Scientist: The target is the hybrid cluster protein-associated redox disulfide domain protein from Bacillota.

Target sequence: MITKEMTVGQVLKQYPQTVQMFLELGMHCLGCPSSTMESVEGAALTHGQNPDELVAKLNKAIVV

Starting binder: SNEAARRLRRLIPTEIELIRLVGEDPNMSEEEFRIFTRAIYNFFKKMGYSEAQIEQFLRAVEGLPPRIANRFMRAWRELEAQ

Colleague: All structures and outcomes here are computed predictions, and none comes from a measurement.

Scientist: The first round is L18F, in the binder's first helix. What happens?

Colleague: The change is predicted to be harmful. An aromatic ring replaces a smaller aliphatic side chain, but neither version is placed reliably on the target, so contacts cannot explain the result. The starting design remains the baseline.

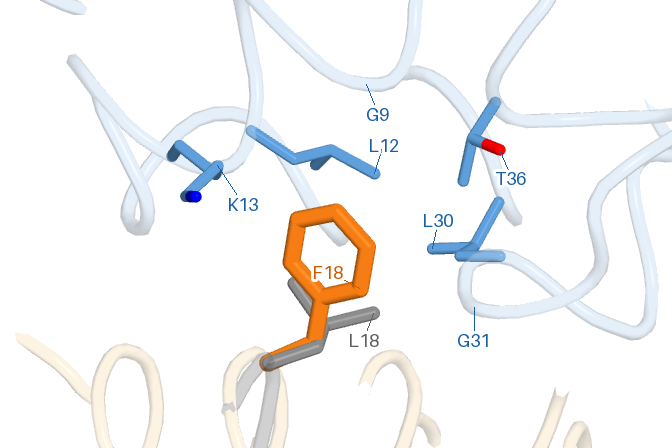
L18F near target Leu12, Lys13 and Leu30, with the old binder laid onto the new pose, the old side chain gray, the new one orange and target residues blue. In every panel, a dashed line is a polar contact in that particular model; some don't hold up in repeat predictions, and the text doesn't count them.

Scientist: What about K46M, in the second helix?

Colleague: That is expected to be a weaker binder than the baseline. Methionine keeps a long side chain and removes the positive charge, though with both placements uncertain, no particular contact can be blamed.

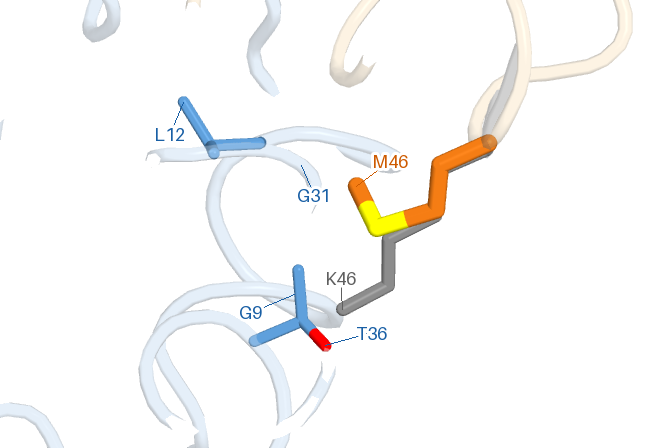
K46M near target Gly9, Leu12 and Thr36, with the old binder overlaid on the new pose.

Scientist: And T14Q, back in the first helix?

Colleague: The modelled interface deteriorates. Glutamine is longer and more flexible than threonine, but there is still no dependable binding geometry to interpret.

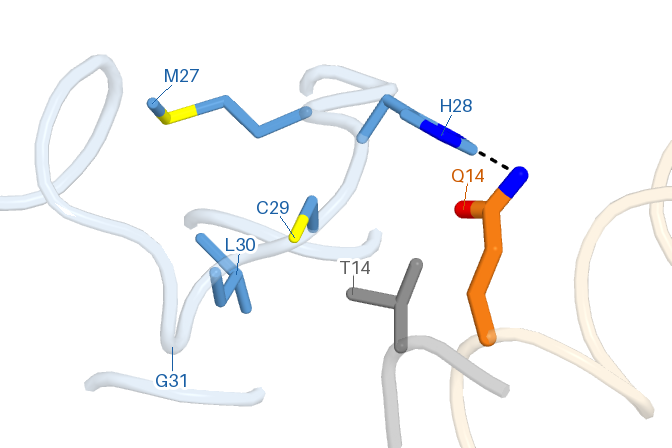
T14Q beside the target loop from Met27 to Gly31.

Scientist: How does E15P fare, one position along?

Colleague: It is predicted to be harmful. Proline removes a negative charge and also tends to disrupt helices, which may be the cost here. How either version docks is unclear.

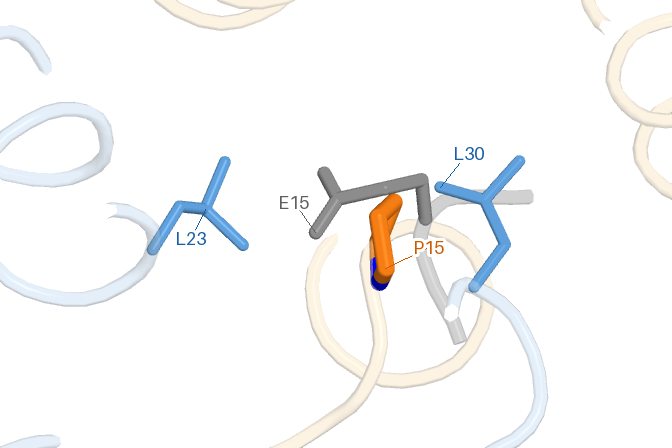
E15P with target Leu23 and Leu30.

Scientist: What does E32F do in the second helix?

Colleague: A weaker binder is expected. Trading an acid for a large hydrophobic ring leaves the placement unresolved, so I cannot give a structural reason.

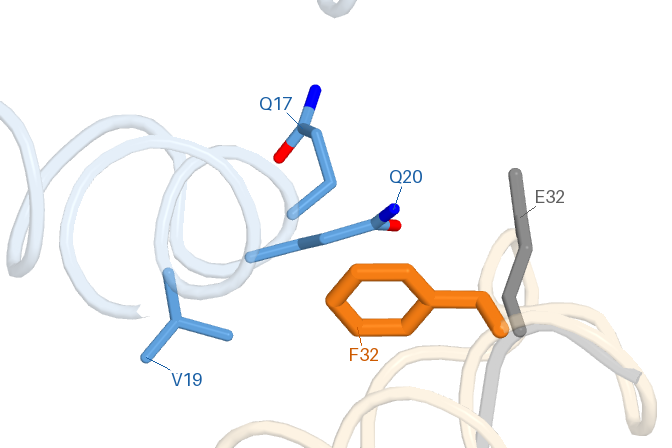
E32F near target Gln17, Val19 and Gln20, with the old binder superimposed on the new pose.

Scientist: What comes of E15V?

Colleague: The modelled interface improves greatly, and this becomes the baseline. With Glu15 the binder has no reliable placement, whereas Val15 rests against Leu23 on a target helix. A compact, uncharged side chain probably suits that hydrophobic neighbour much better than a carboxylate does. The proline result suggests that removing the charge is not enough if the helix suffers.

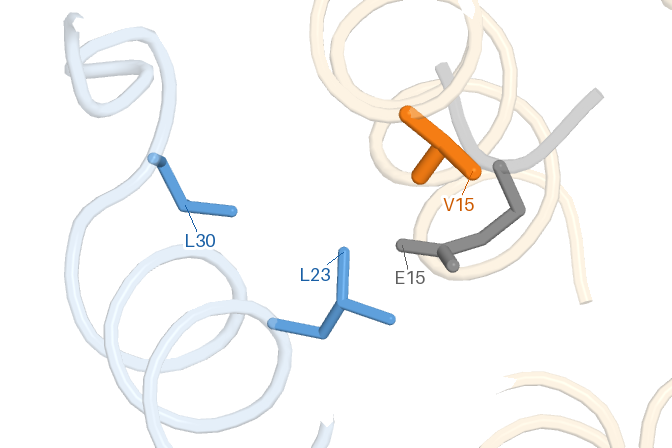
E15V with target Leu23 and Leu30.

Scientist: With Val15 in place, how does L21F compare?

Colleague: It is predicted to be helpful and is carried forward. Leu21, late in the binder's first helix, touches target Lys13 and Thr36. Phenylalanine keeps both and also reaches target Gly9, whose lack of a side chain may leave room for a flat ring. Binder Asp25 gains a salt bridge with target Lys13 too.

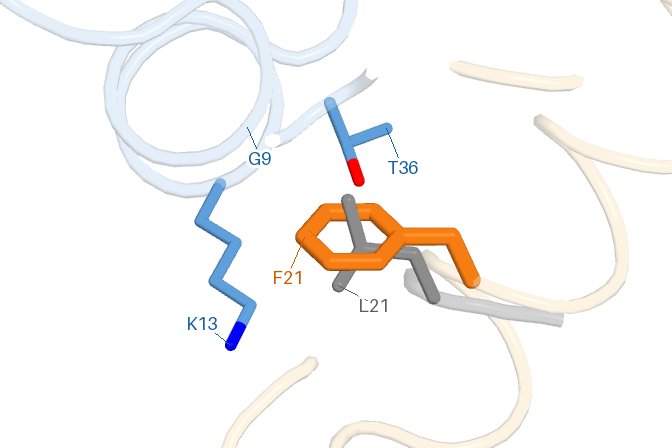
L21F with target Gly9, Lys13 and Thr36.

Scientist: Then what about D25H, in the binder loop after that helix?

Colleague: The modelled interface deteriorates. Histidine still lies against target Lys13 but loses the salt bridge, as expected for a mostly neutral side chain. Binder Glu32 also loses contact with target Pro16, so the missing charge pair may be only part of the cause.

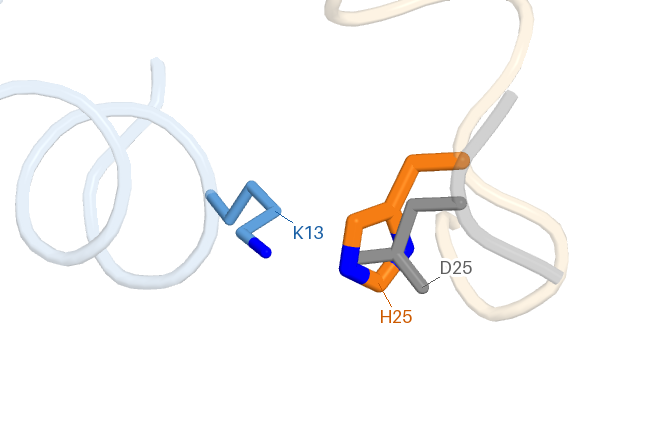
D25H beside target Lys13.

Scientist: The next round is F36V, in the second helix. What is the outcome?

Colleague: This is expected to be a much weaker binder. Valine touches target Pro16 and Val19, just as phenylalanine does, but the surroundings rearrange. Binder Leu18 and Ala39 now meet target Val19 while binder Ile40 leaves it, and binder Leu11 and Ala39 lose target Met27 and Gln17, respectively. My inference is that valine cannot fill the space the ring occupies.

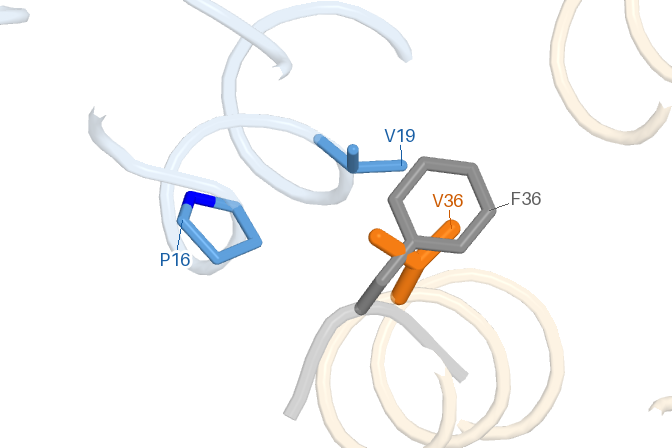
F36V with target Pro16 and Val19.

Scientist: And A39T, a turn further along?

Colleague: That is predicted to be harmful. Binder Ala39 touches only target Gln17, and threonine adds target Val19 and Gln20. Elsewhere, binder Val15 loses target Leu23, binder Lys46 loses target Glu24, and the Asp25 salt bridge goes. The added bulk may keep the binder from seating properly.

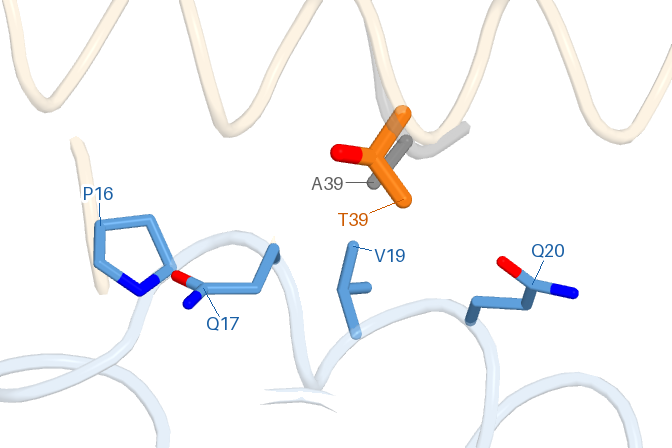
A39T among target Pro16, Gln17, Val19 and Gln20.

Scientist: What happens with F36Y?

Colleague: It is predicted to be harmless, with no real gain, so the baseline keeps Phe36. Tyrosine retains target Pro16 and Val19 and adds Leu12. The binder shifts, bringing its Glu17 to target Gly31 and its Leu18 to target Leu30 and Gly31, while its Leu11 leaves target Met27. Either aromatic ring seems able to cover this hydrophobic patch.

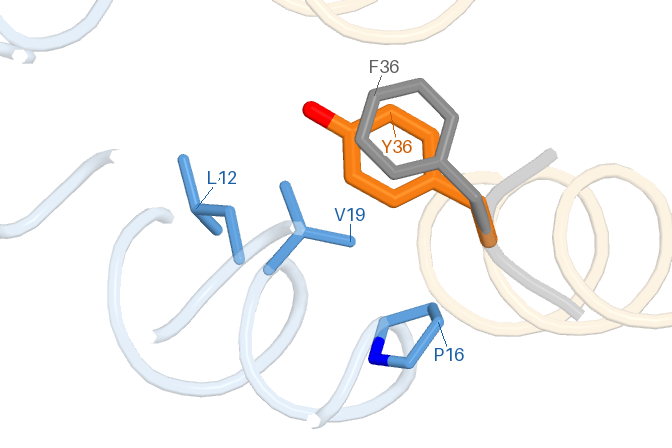
F36Y with target Leu12, Pro16 and Val19.

Scientist: How about V15T?

Colleague: The modelled interface is about as good as before, and Val15 stays. Threonine has nearly valine's shape and still meets target Leu23, so a hydroxyl appears tolerable. Binder Ile35 loses target Pro16 and the Asp25 salt bridge disappears, which suggests that neither is indispensable.

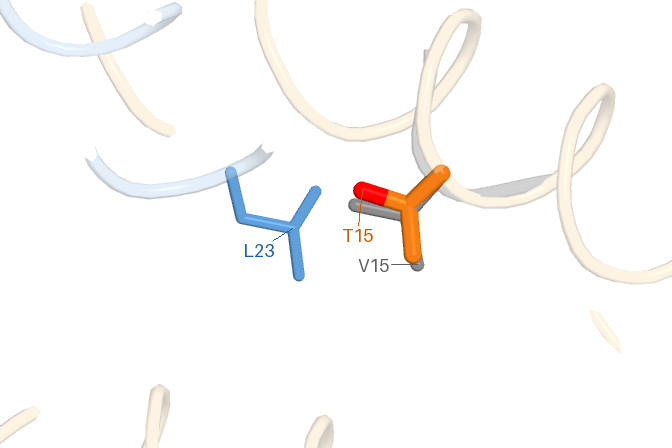
V15T beside target Leu23.

Scientist: What does F21T give?

Colleague: It is expected to give a weaker binder. Threonine keeps target Thr36 but not the ring's contacts with Gly9 and Lys13. The binder also loses its Asp25 salt bridge and the contact of its Ile35 with target Pro16. Together with the leucine result, this suggests that position 21 benefits from a broad side chain spanning the patch.

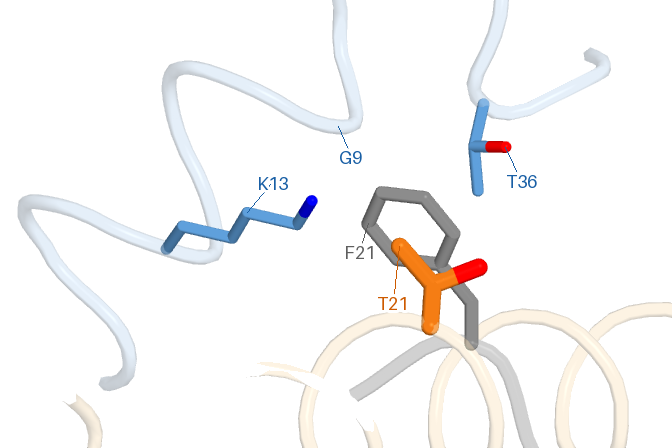
F21T with target Gly9, Lys13 and Thr36.

Scientist: And E17G, in the first helix?

Colleague: The modelled interface improves, so E17G joins E15V/L21F in the baseline. Binder Glu17 only grazes target Ser34, and Gly17 has just a marginal contact with target Gly31. The gains lie nearby: binder Thr14 now rests on target His28 and hydrogen bonds to its backbone, and binder Leu18 meets target Leu30. Binder Leu11 and Glu32 lose target Met27 and Pro16, respectively. Glycine usually costs helix stability, but removing the side chain may let this helix settle against the target loop.

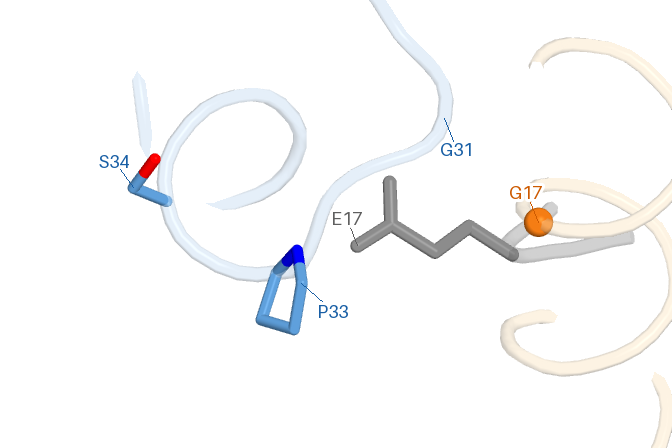
E17G near target Gly31, Pro33 and Ser34.

Scientist: Against that baseline, what does F43Y do?

Colleague: The change is predicted to be harmless but brings no advantage, so Phe43 remains. From the binder's second helix, either ring lies against target Leu23 and Glu24. The shared aromatic surface probably does the work, with little contribution from the hydroxyl.

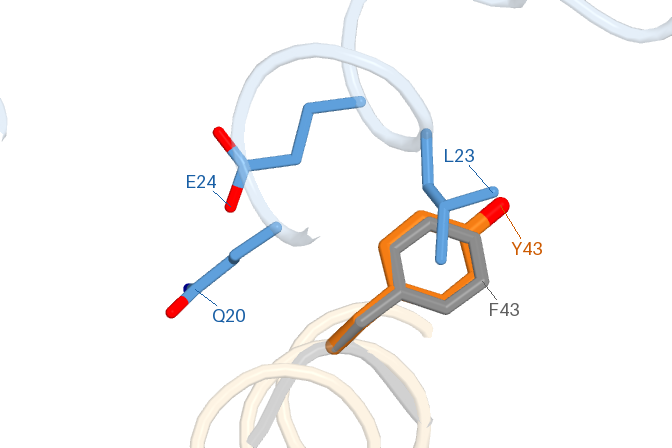
F43Y with target Gln20, Leu23 and Glu24.

Scientist: What is the result of A39K?

Colleague: The modelled interface deteriorates sharply. In place of alanine's contact with target Gln17, lysine touches target Pro16 and hydrogen bonds to the backbone of target Gln14. Meanwhile, binder Thr14 loses both its packing and its hydrogen bond at target His28, and binder Leu18 loses target Leu30. Accommodating the long, charged side chain seems to disturb the other helix's fit.

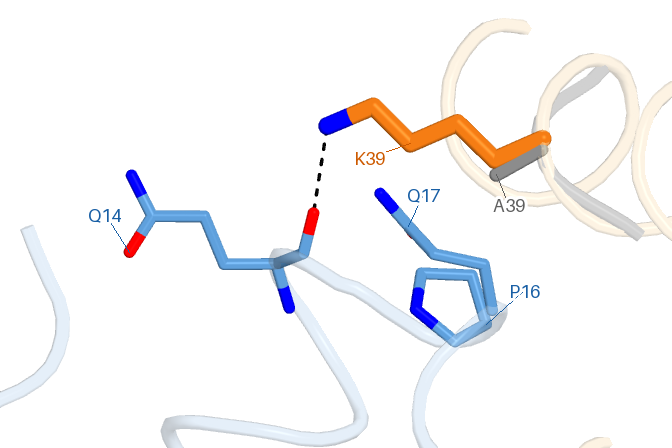
A39K near target Gln14, Pro16 and Gln17, with the old binder overlaid on the new pose.

Scientist: And A39M, at the same position?

Colleague: A much weaker binder is expected. Methionine keeps target Gln17 and adds Val19, and binder Glu32 regains target Pro16. However, binder Ile35 leaves that proline and the Asp25 salt bridge is lost. Since methionine is uncharged, size looks like the shared problem.

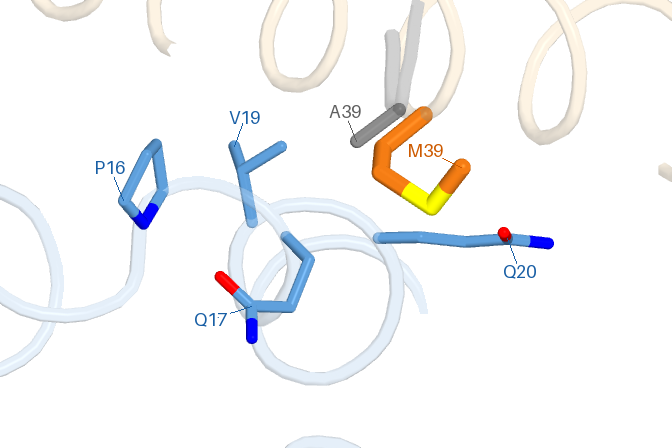
A39M among target Pro16, Gln17, Val19 and Gln20.

Scientist: How does F36I compare with the baseline?

Colleague: It is predicted to be very harmful. Isoleucine preserves the contacts with target Pro16 and Val19, but binder Leu18 trades target Leu30 and Gly31 for Val19. Binder Ala39 likewise moves from target Gln17 to Val19, and binder Glu32 picks up target Pro16. As with valine, the neighbours appear to regroup around a smaller, branched side chain, so hydrophobicity alone seems insufficient.

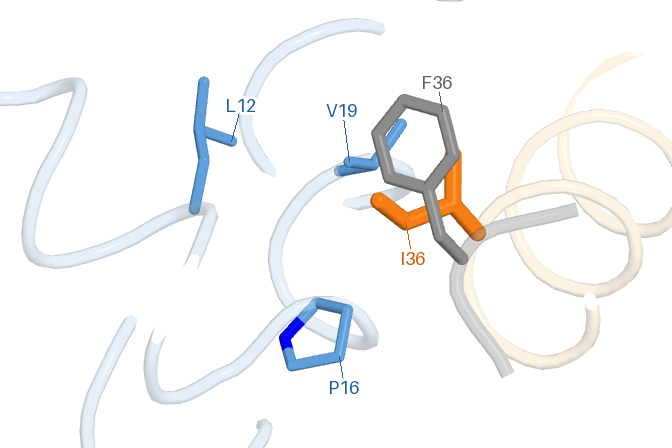
F36I with target Leu12, Pro16 and Val19.

Scientist: What about A39Q?

Colleague: The modelled interface deteriorates greatly. Glutamine keeps target Gln17, adds Val19 and Gln20, and hydrogen bonds to the Gln20 backbone. Binder Leu18 swaps target Gly31 for Leu12, and binder Phe21 reaches that glycine, but binder Val15 loses target Leu23 and the Asp25 salt bridge breaks. The extra local contacts apparently come at the expense of the overall fit.

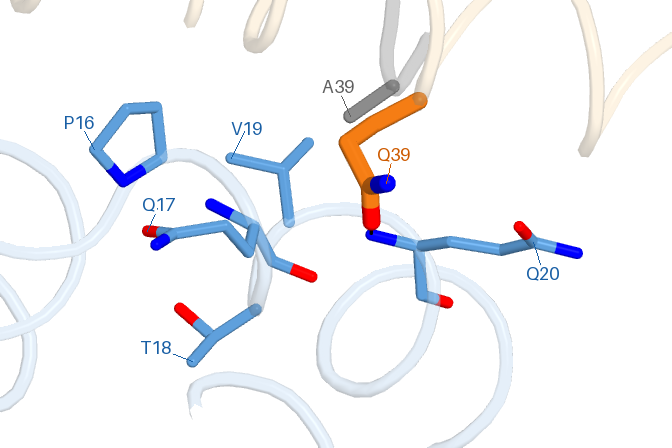
A39Q beside the target stretch from Pro16 to Gln20.

Scientist: Which design ranks best overall?

Colleague: The one carrying E15V/E17G/L21F. Its interface is predicted with confidence, and it is expected to be a far stronger binder than the starting design.

Its sequence is: SNEAARRLRRLIPTVIGLIRFVGEDPNMSEEEFRIFTRAIYNFFKKMGYSEAQIEQFLRAVEGLPPRIANRFMRAWRELEAQ

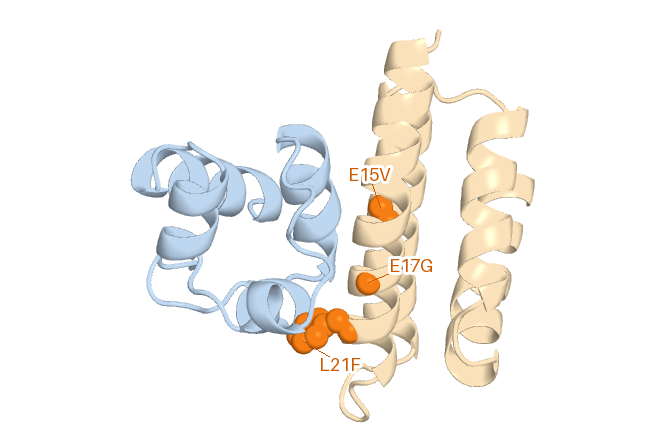
The whole final complex, with the target pale blue, the binder pale orange and side chains that differ from the start shown as orange spheres.

Scientist: So what does this target want from a binder?

Colleague: The predictions favor two helices presenting a largely hydrophobic face. On the binder's first helix, that means a compact, uncharged valine or threonine at 15 against target Leu23, and phenylalanine at 21 across target Gly9, Lys13 and Thr36. Glycine is preferred to glutamate at 17, perhaps because it lets binder Thr14 and Leu18 meet the target loop at His28 and Leu30.

On the second helix, they favor phenylalanine or tyrosine at 36 over target Pro16 and Val19, either ring at 43 against target Leu23 and Glu24, and a small alanine at 39 beside target Gln17. Binder Ile35 and Ile40 add packing, as does Met28 in the loop, though no round varies them. Complementary charges complete the face, with binder Asp25 paired to target Lys13 and binder Lys46 to target Glu24.

The predictions argue against glutamate or proline at 15, smaller side chains at 21, branched aliphatic ones at 36, and histidine in place of Asp25. They also disfavor added bulk at 39, where every larger residue tried makes new contacts yet gives a poorer modelled interface.